Side-chain changes in a nanobody directed at a DUF961 domain-containing protein

The target is a DUF961 domain-containing protein: MELKFVVPDMAETFGKLSYAGEGEILTEGYGRNTTVIGRSYHLYSSKQRADDIEVVVAAEAGEKDFDQDQPLKAVNPHLVAKGYEIENRGFTDYVLYVDDLVKE

The starting nanobody, numbered sequentially along its chain, is: QLQLVESGGGLVQAGGSMRLSCAASRNIRSLVVGWHRQAPGKQRELVAKIRFRRTYYADSVKGRFTISRDNTKNTVYLQMNSLKVEDTAVYYCAAFNLSTSRMYWGQGTQVTVSS

The two are predicted to dock like this:
Amino acid sequence: MELKFVVPDMAETFGKLSYAGEGEILTEGYGRNTTVIGRSYHLYSSKQRADDIEVVVAAEAGEKDFDQDQPLKAVNPHLVAKGYEIENRGFTDYVLYVDDLVKE
Amino acid sequence: QLQLVESGGGLVQAGGSMRLSCAASRNIRSLVVGWHRQAPGKQRELVAKIRFRRTYYADSVKGRFTISRDNTKNTVYLQMNSLKVEDTAVYYCAAFNLSTSRMYWGQGTQVTVSS
Repeated sequence: MELKFVVPDMAETFGKLSYAGEGEILTEGYGRNTTVIGRSYHLYSSKQRADDIEVVVAAEAGEKDFDQDQPLKAVNPHLVAKGYEIENRGFTDYVLYVDDLVKE
Repeated sequence: QLQLVESGGGLVQAGGSMRLSCAASRNIRSLVVGWHRQAPGKQRELVAKIRFRRTYYADSVKGRFTISRDNTKNTVYLQMNSLKVEDTAVYYCAAFNLSTSRMYWGQGTQVTVSS
């Protein structure tokens, strides 16, 4: 068993979350047989004000439509650090995966 | 399918300023968008990148270059101030999708800094 994610204390890590905009639709598959596996959205964090966070909502929750700055609650959040390289330089960014986003 | 088109390059005197634009064919808010450059006889290097409000700058350009984004226009900018002859290069816009690991490249724009 290898741990690939953490369940954050949302209040201590991000504080209050609010809607900042739509992101991308994440798909899997080839050609015309693609399947939506998630939808990303951008959120503001009251404690991490210098950075937006991207959240990926499970496909099962459907498409979300919120007003700008709508306070939101994340359902079953888990945070994944993603490492990558660009021109032989290493970087890490974070992606928050959730089962749903709901109005708070 | 993502297309990236650079503009704004050209000839500028040392000490001058120039702004590059990278127009994207679709929403790029969640992508890691960056500017790369390749000078003659040198390896291509990452100059600056932006994702959301997080930025990175190569040490050689810190304090002189600023990357920014206008999400309503799907456009990323590189403001280059206090230009030096060693900034001469072809500048490429690139976008990286963290979820798919796919990288997209523009065709490049020449920046030439004359002394």

All structures here are predicted, and every binding outcome is computed from them rather than measured.

Carrying F52→K and R53→H in CDR2, the nanobody probably binds no differently from the starting design, which remains the reference. F52 rests against the target's H42 and D52, whereas lysine only grazes that region. Histidine gives up the salt bridge from R53 to target D52 but hydrogen bonds to the adjacent D51, which may offset the losses.

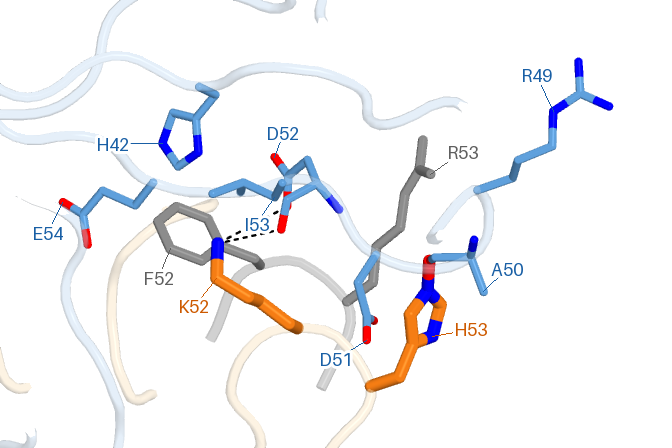
F52→K and R53→H near target H42, A50, D51 and D52, with old side chains in gray, new ones in orange and target residues in blue. The close-ups each come from a single predicted structure, whose polar contacts are dashed; the text follows the consensus of the predictions, so the two can differ.

With N27→L in CDR1 and K49→R in CDR2, the binder likely ranks alongside the reference. Position 27 hardly reaches the target in either form. At position 49, arginine stays against target F91 and trades a hydrogen bond to Y84 for a salt bridge to D93, apparently an even exchange. Neither change is kept.

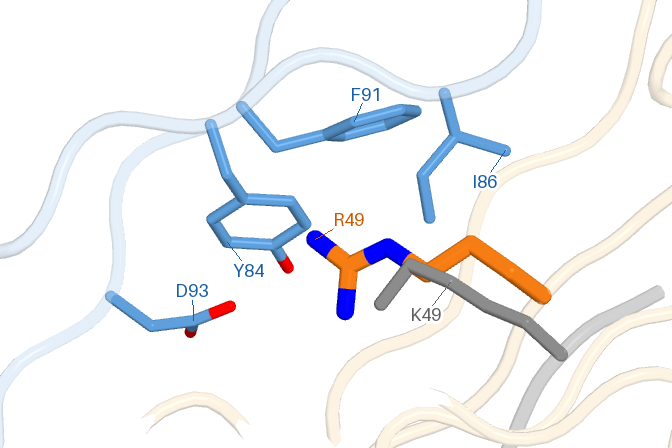
K49→R beside target Y84, F91 and D93.

With R29→V and V32→I in CDR1, the binder is predicted to hold the target about as firmly, and the reference stands. Valine loses R29's hydrogen bond to the backbone of target A20 and most of its contact with H42, while I32 meets target Y84 as V32 does. Contacts elsewhere are both gained and lost, so the interface may be compensating.

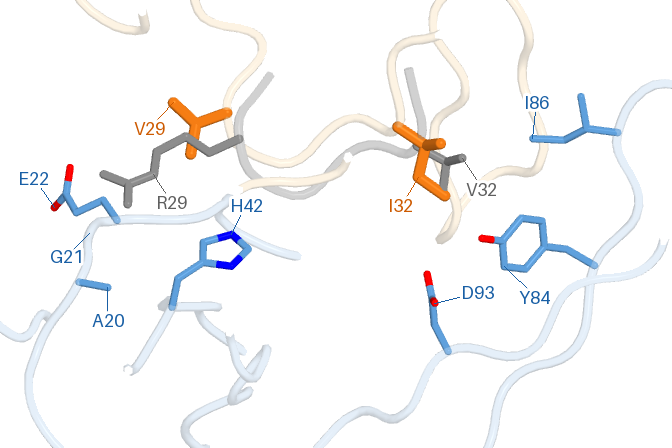
R29→V and V32→I with target A20, H42 and Y84.

M103→W in CDR3 likely makes the nanobody a tighter binder than the reference. Methionine only brushes the target's I86, whereas tryptophan packs against it. The broad, rigid indole plausibly buries a hydrophobic surface that the slender methionine leaves exposed. This variant becomes the reference.

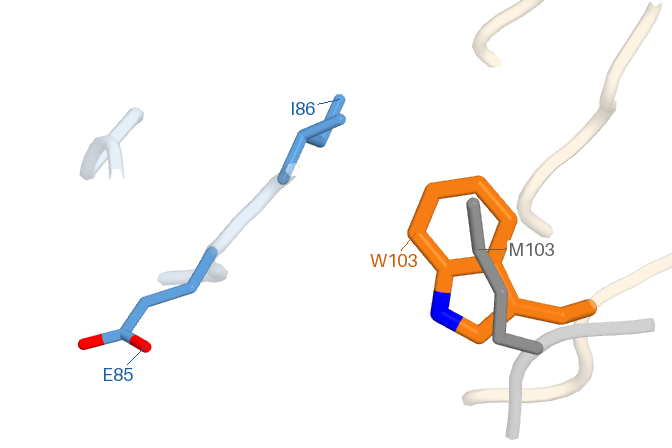
M103→W beside target E85 and I86.

The predicted outcome of R53→L in CDR2 and T100→A in CDR3 is no real change in binding. Leucine loses arginine's contact with target A50 and the backbone hydrogen bond to D51, and alanine scarcely reaches target L26. New polar contacts may make up the difference, with binder N71 engaging target D51, and binder R102 and Y104 engaging target E24. The pair is set aside.

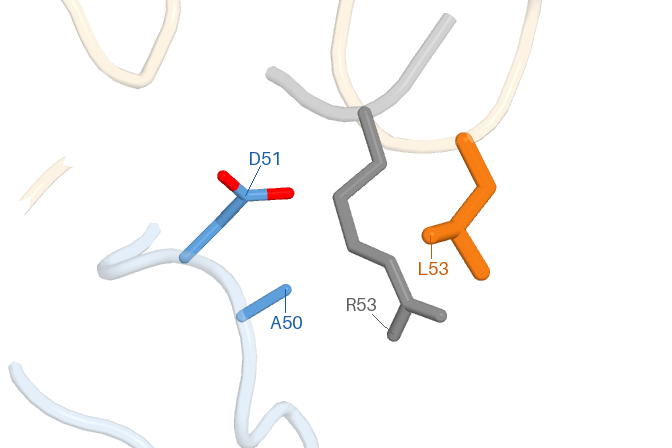
R53→L near target A50 and D51.

Carrying S30→G in CDR1, the binder is probably neither stronger nor weaker than the reference, which is retained. Serine lies against the target's E54 and hydrogen bonds to it, while glycine makes only glancing contact. That bond seems to be worth little, perhaps because water can serve the carboxylate equally well.

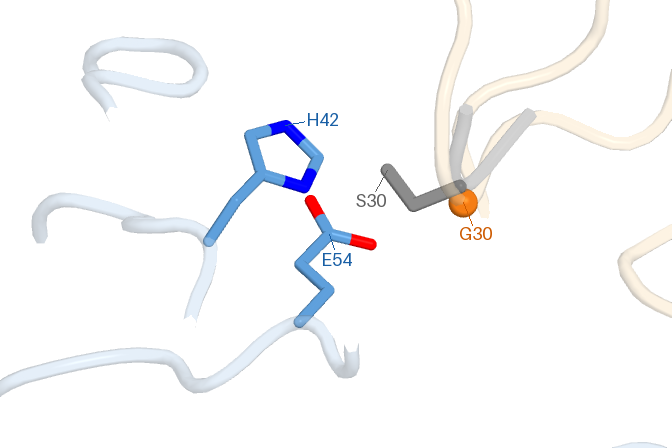
S30→G near target H42 and E54.

With K49→R and Y56→A in CDR2, the binder likely ranks level with the reference, and neither change is carried forward. Arginine again bridges to target D93, at the expense of contacts with Y84 and I86. Alanine still touches target F91 but loses tyrosine's packing and hydrogen bond with R89. A new backbone hydrogen bond between binder Y57 and target R89 may soften that loss.

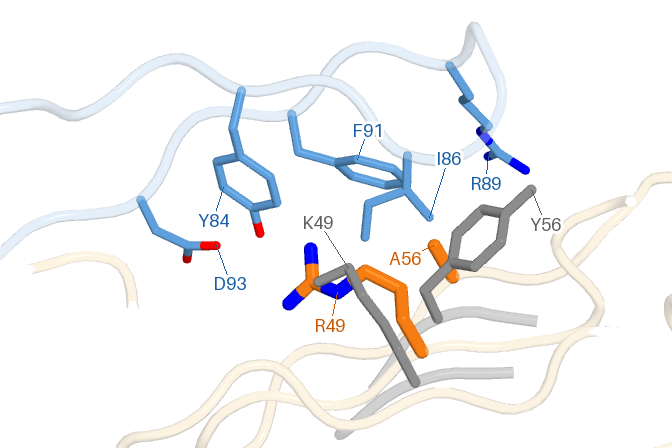
K49→R and Y56→A among target Y84, R89, F91 and D93.

With S30→G in CDR1 and F96→L in CDR3, the binder is expected to grip the target much as before. Glycine again removes the hydrogen bond to target E54. Leucine takes phenylalanine's place against target Y84, suggesting that this contact can be made without an aromatic ring. The step leaves the reference unchanged.

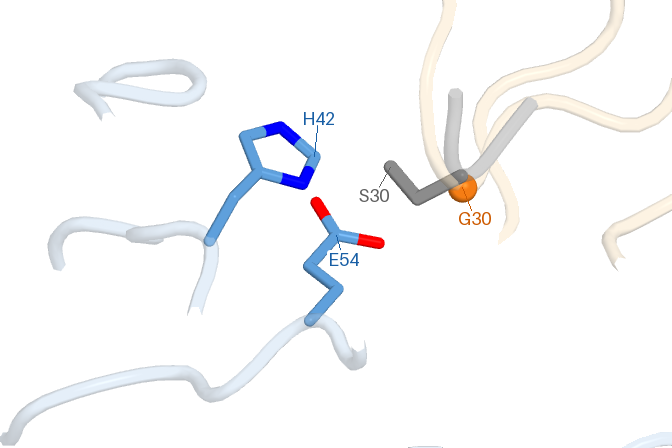
S30→G alongside target H42 and E54.

N97→K and L98→Y in CDR3 likely make the nanobody a looser binder, and both are discarded. In the reference, N97 only skims target E24, while L98 nestles among the target's Y84, D93 and V95. The variant cannot be placed reliably on the target, so its contacts are unknown. Tyrosine may be too large for leucine's site, but this step does not separate the two changes.

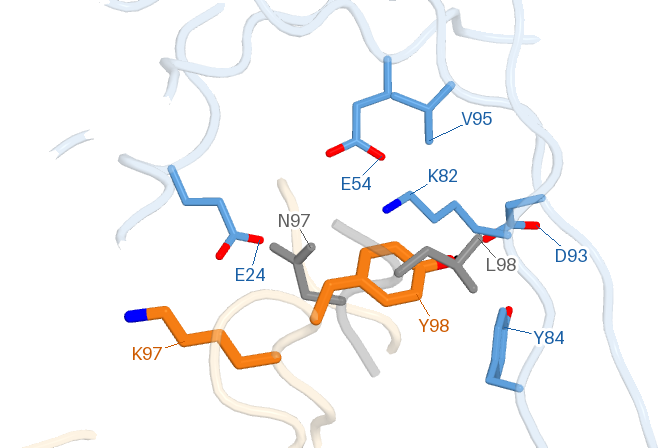
N97→K and L98→Y with target E24, Y84, D93 and V95.

The computed outcome of L31→F in CDR1 is essentially unchanged binding. Leucine has no consistent contact with the target in the reference, and the larger phenylalanine reaches target E24. A nonpolar ring against a charged side chain presumably offers little, and the change is not kept at this step.

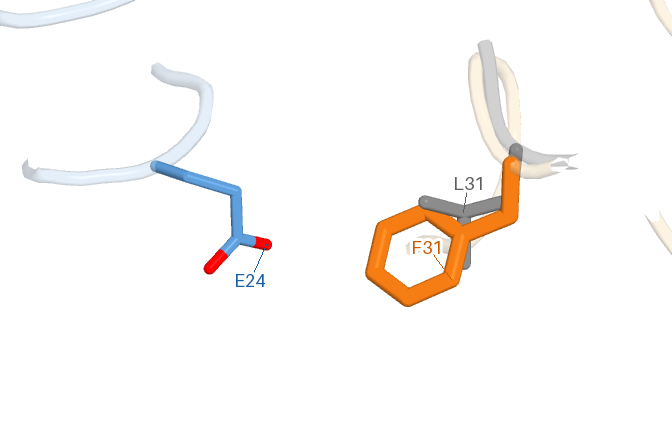
L31→F beside target E24.

Carrying K49→I in CDR2 and F96→R in CDR3, the binder is probably weaker than the reference, which stays. K49 hydrogen bonds to the target's Y84 and lies along I86 and F91, and binder F96 also leans on Y84. The variant yields no dependable model of the complex. Losing lysine's polar tip or bringing a charge into this largely nonpolar patch could each be responsible.

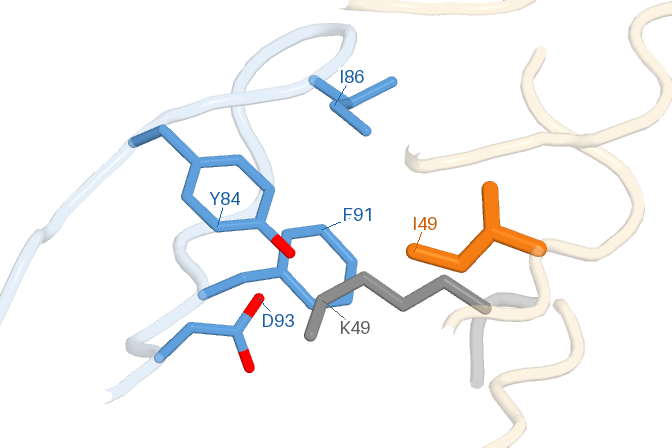
K49→I among target Y84, I86, F91 and D93.

With S30→Q in CDR1 and Y56→I in CDR2, the binder likely ranks below the reference and is dropped. Glutamine reaches target I53 and bonds to the backbone of E54, serine's partner, while isoleucine keeps target F91 but loses R89. The contacts do not clearly explain the decline. Since alanine at 56 is tolerated alongside K49→R, added bulk at 30 or isoleucine's branching near the backbone is a likelier cause than the missing tyrosine.

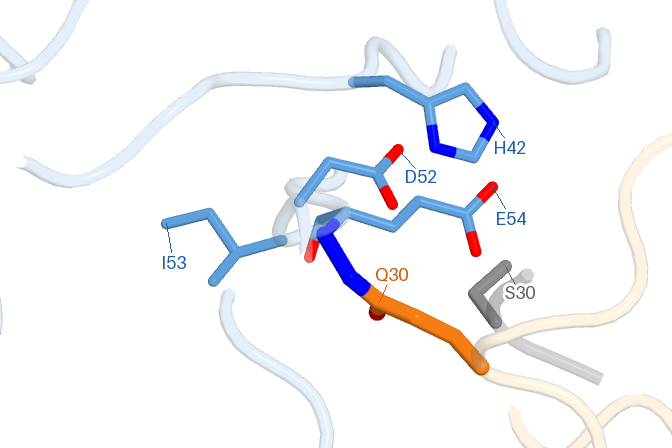
S30→Q near target H42, I53 and E54.

With R26→I in CDR1 and T100→Y in CDR3, the binder is predicted to hold the target less firmly, so the reference is retained. Isoleucine abolishes R26's salt bridge to target E24, whereas tyrosine rests on target L26 as threonine does. The lost charge pair is the more evident suspect, although binder R51 gains a bridge to target E54 and neither change is tested alone.

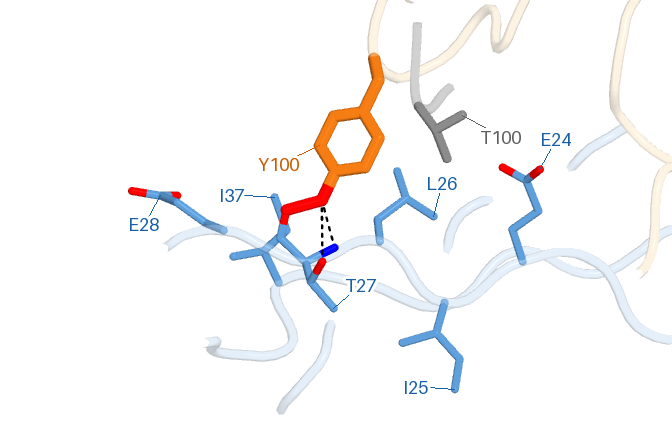
T100→Y near target E24, I25 and L26.

Y56→L in CDR2 likely makes binding neither tighter nor looser, and it is not adopted. Leucine preserves the packing against target F91 and forfeits tyrosine's interactions with R89. Made alone, this change suggests that those interactions are dispensable.

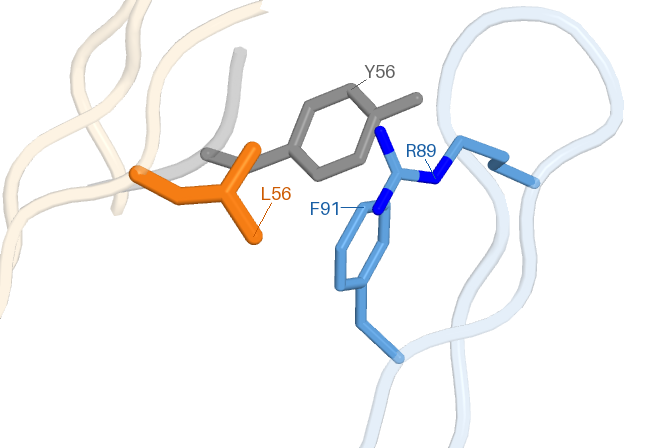
Y56→L beside target R89 and F91.

The predicted outcome of N97→R and S99→L in CDR3 is a gain in binding, and the variant becomes the reference. Where asparagine hardly meets target E24, the longer, positive arginine lies against it and forms a salt bridge. Leucine keeps serine's contact with target L26 and extends to E54, V56 and V95, plausibly covering a mostly hydrophobic patch on the strands. Either change, or both, could account for the gain.

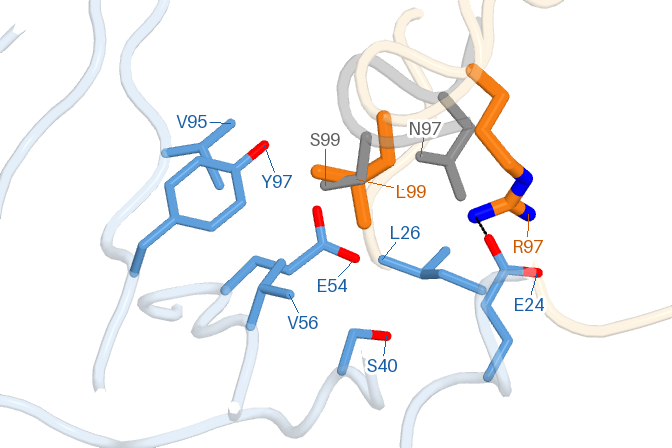
N97→R and S99→L with target E24, L26, E54, V56 and V95.

Carrying S30→G and L31→F in CDR1, the binder is probably far stronger than the reference, and both changes are kept. Local contacts do not explain this, since glycine loses the hydrogen bond to target E54 and phenylalanine, replacing a leucine with no steady contact, merely grazes E24. The gains appear in CDR2, where F52 settles against target H42, and R53 forms a backbone hydrogen bond with target A50 and a salt bridge with D52. Each change alone is neutral in the previous reference, so the benefit may need the pair, the altered CDR3 or both, perhaps through a reshaped CDR1 that lets CDR2 sit better.

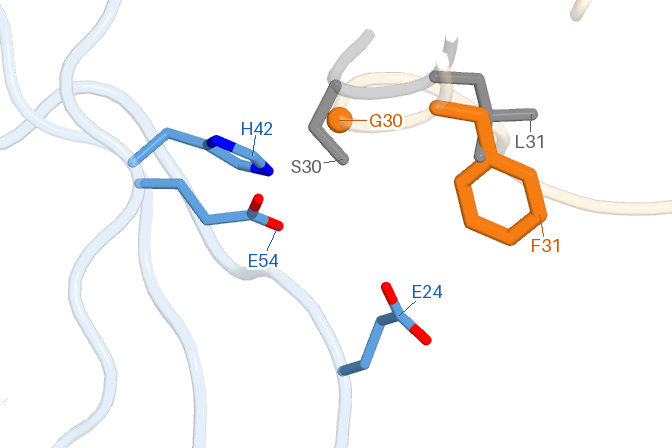
S30→G and L31→F near target E24, H42 and E54.

The best design overall combines S30→G, L31→F, N97→R, S99→L and M103→W, and is predicted to bind far better than the start, with a confidently modelled interface: QLQLVESGGGLVQAGGSMRLSCAASRNIRGFVVGWHRQAPGKQRELVAKIRFRRTYYADSVKGRFTISRDNTKNTVYLQMNSLKVEDTAVYYCAAFRLLTSRWYWGQGTQVTVSS

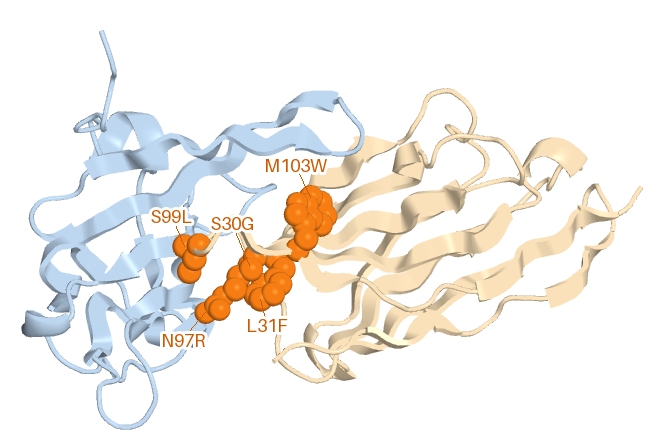
The final complex, with the target in pale blue, the binder in pale orange and side chains that differ from the start as orange spheres.

The predictions favor a binder that meets this target's acidic residues with positive charge. Binder R26 and R97 pair with target E24, R29 and R53 with D52, R54 with D51, R51 with E54 and D93, and framework R44 with E87, although the arginines at 29 and 53 appear replaceable in earlier variants. The target's strands call for hydrophobic side chains, with binder V32 and F96 on target Y84, L98 between Y84 and V95, L99 across L26, V56 and V95, and W103 and framework L46 on I86. In this setting, glycine at 30 with phenylalanine at 31 is preferred despite little direct contact.

Binder position 49 accepts lysine or arginine, and positions 56 and 96 tolerate leucine. The changes predicted to weaken binding all come in pairs, and it is as pairs that they are best avoided: lysine at 97 with tyrosine at 98, isoleucine at 49 with arginine at 96, glutamine at 30 with isoleucine at 56, and isoleucine at 26 with tyrosine at 100.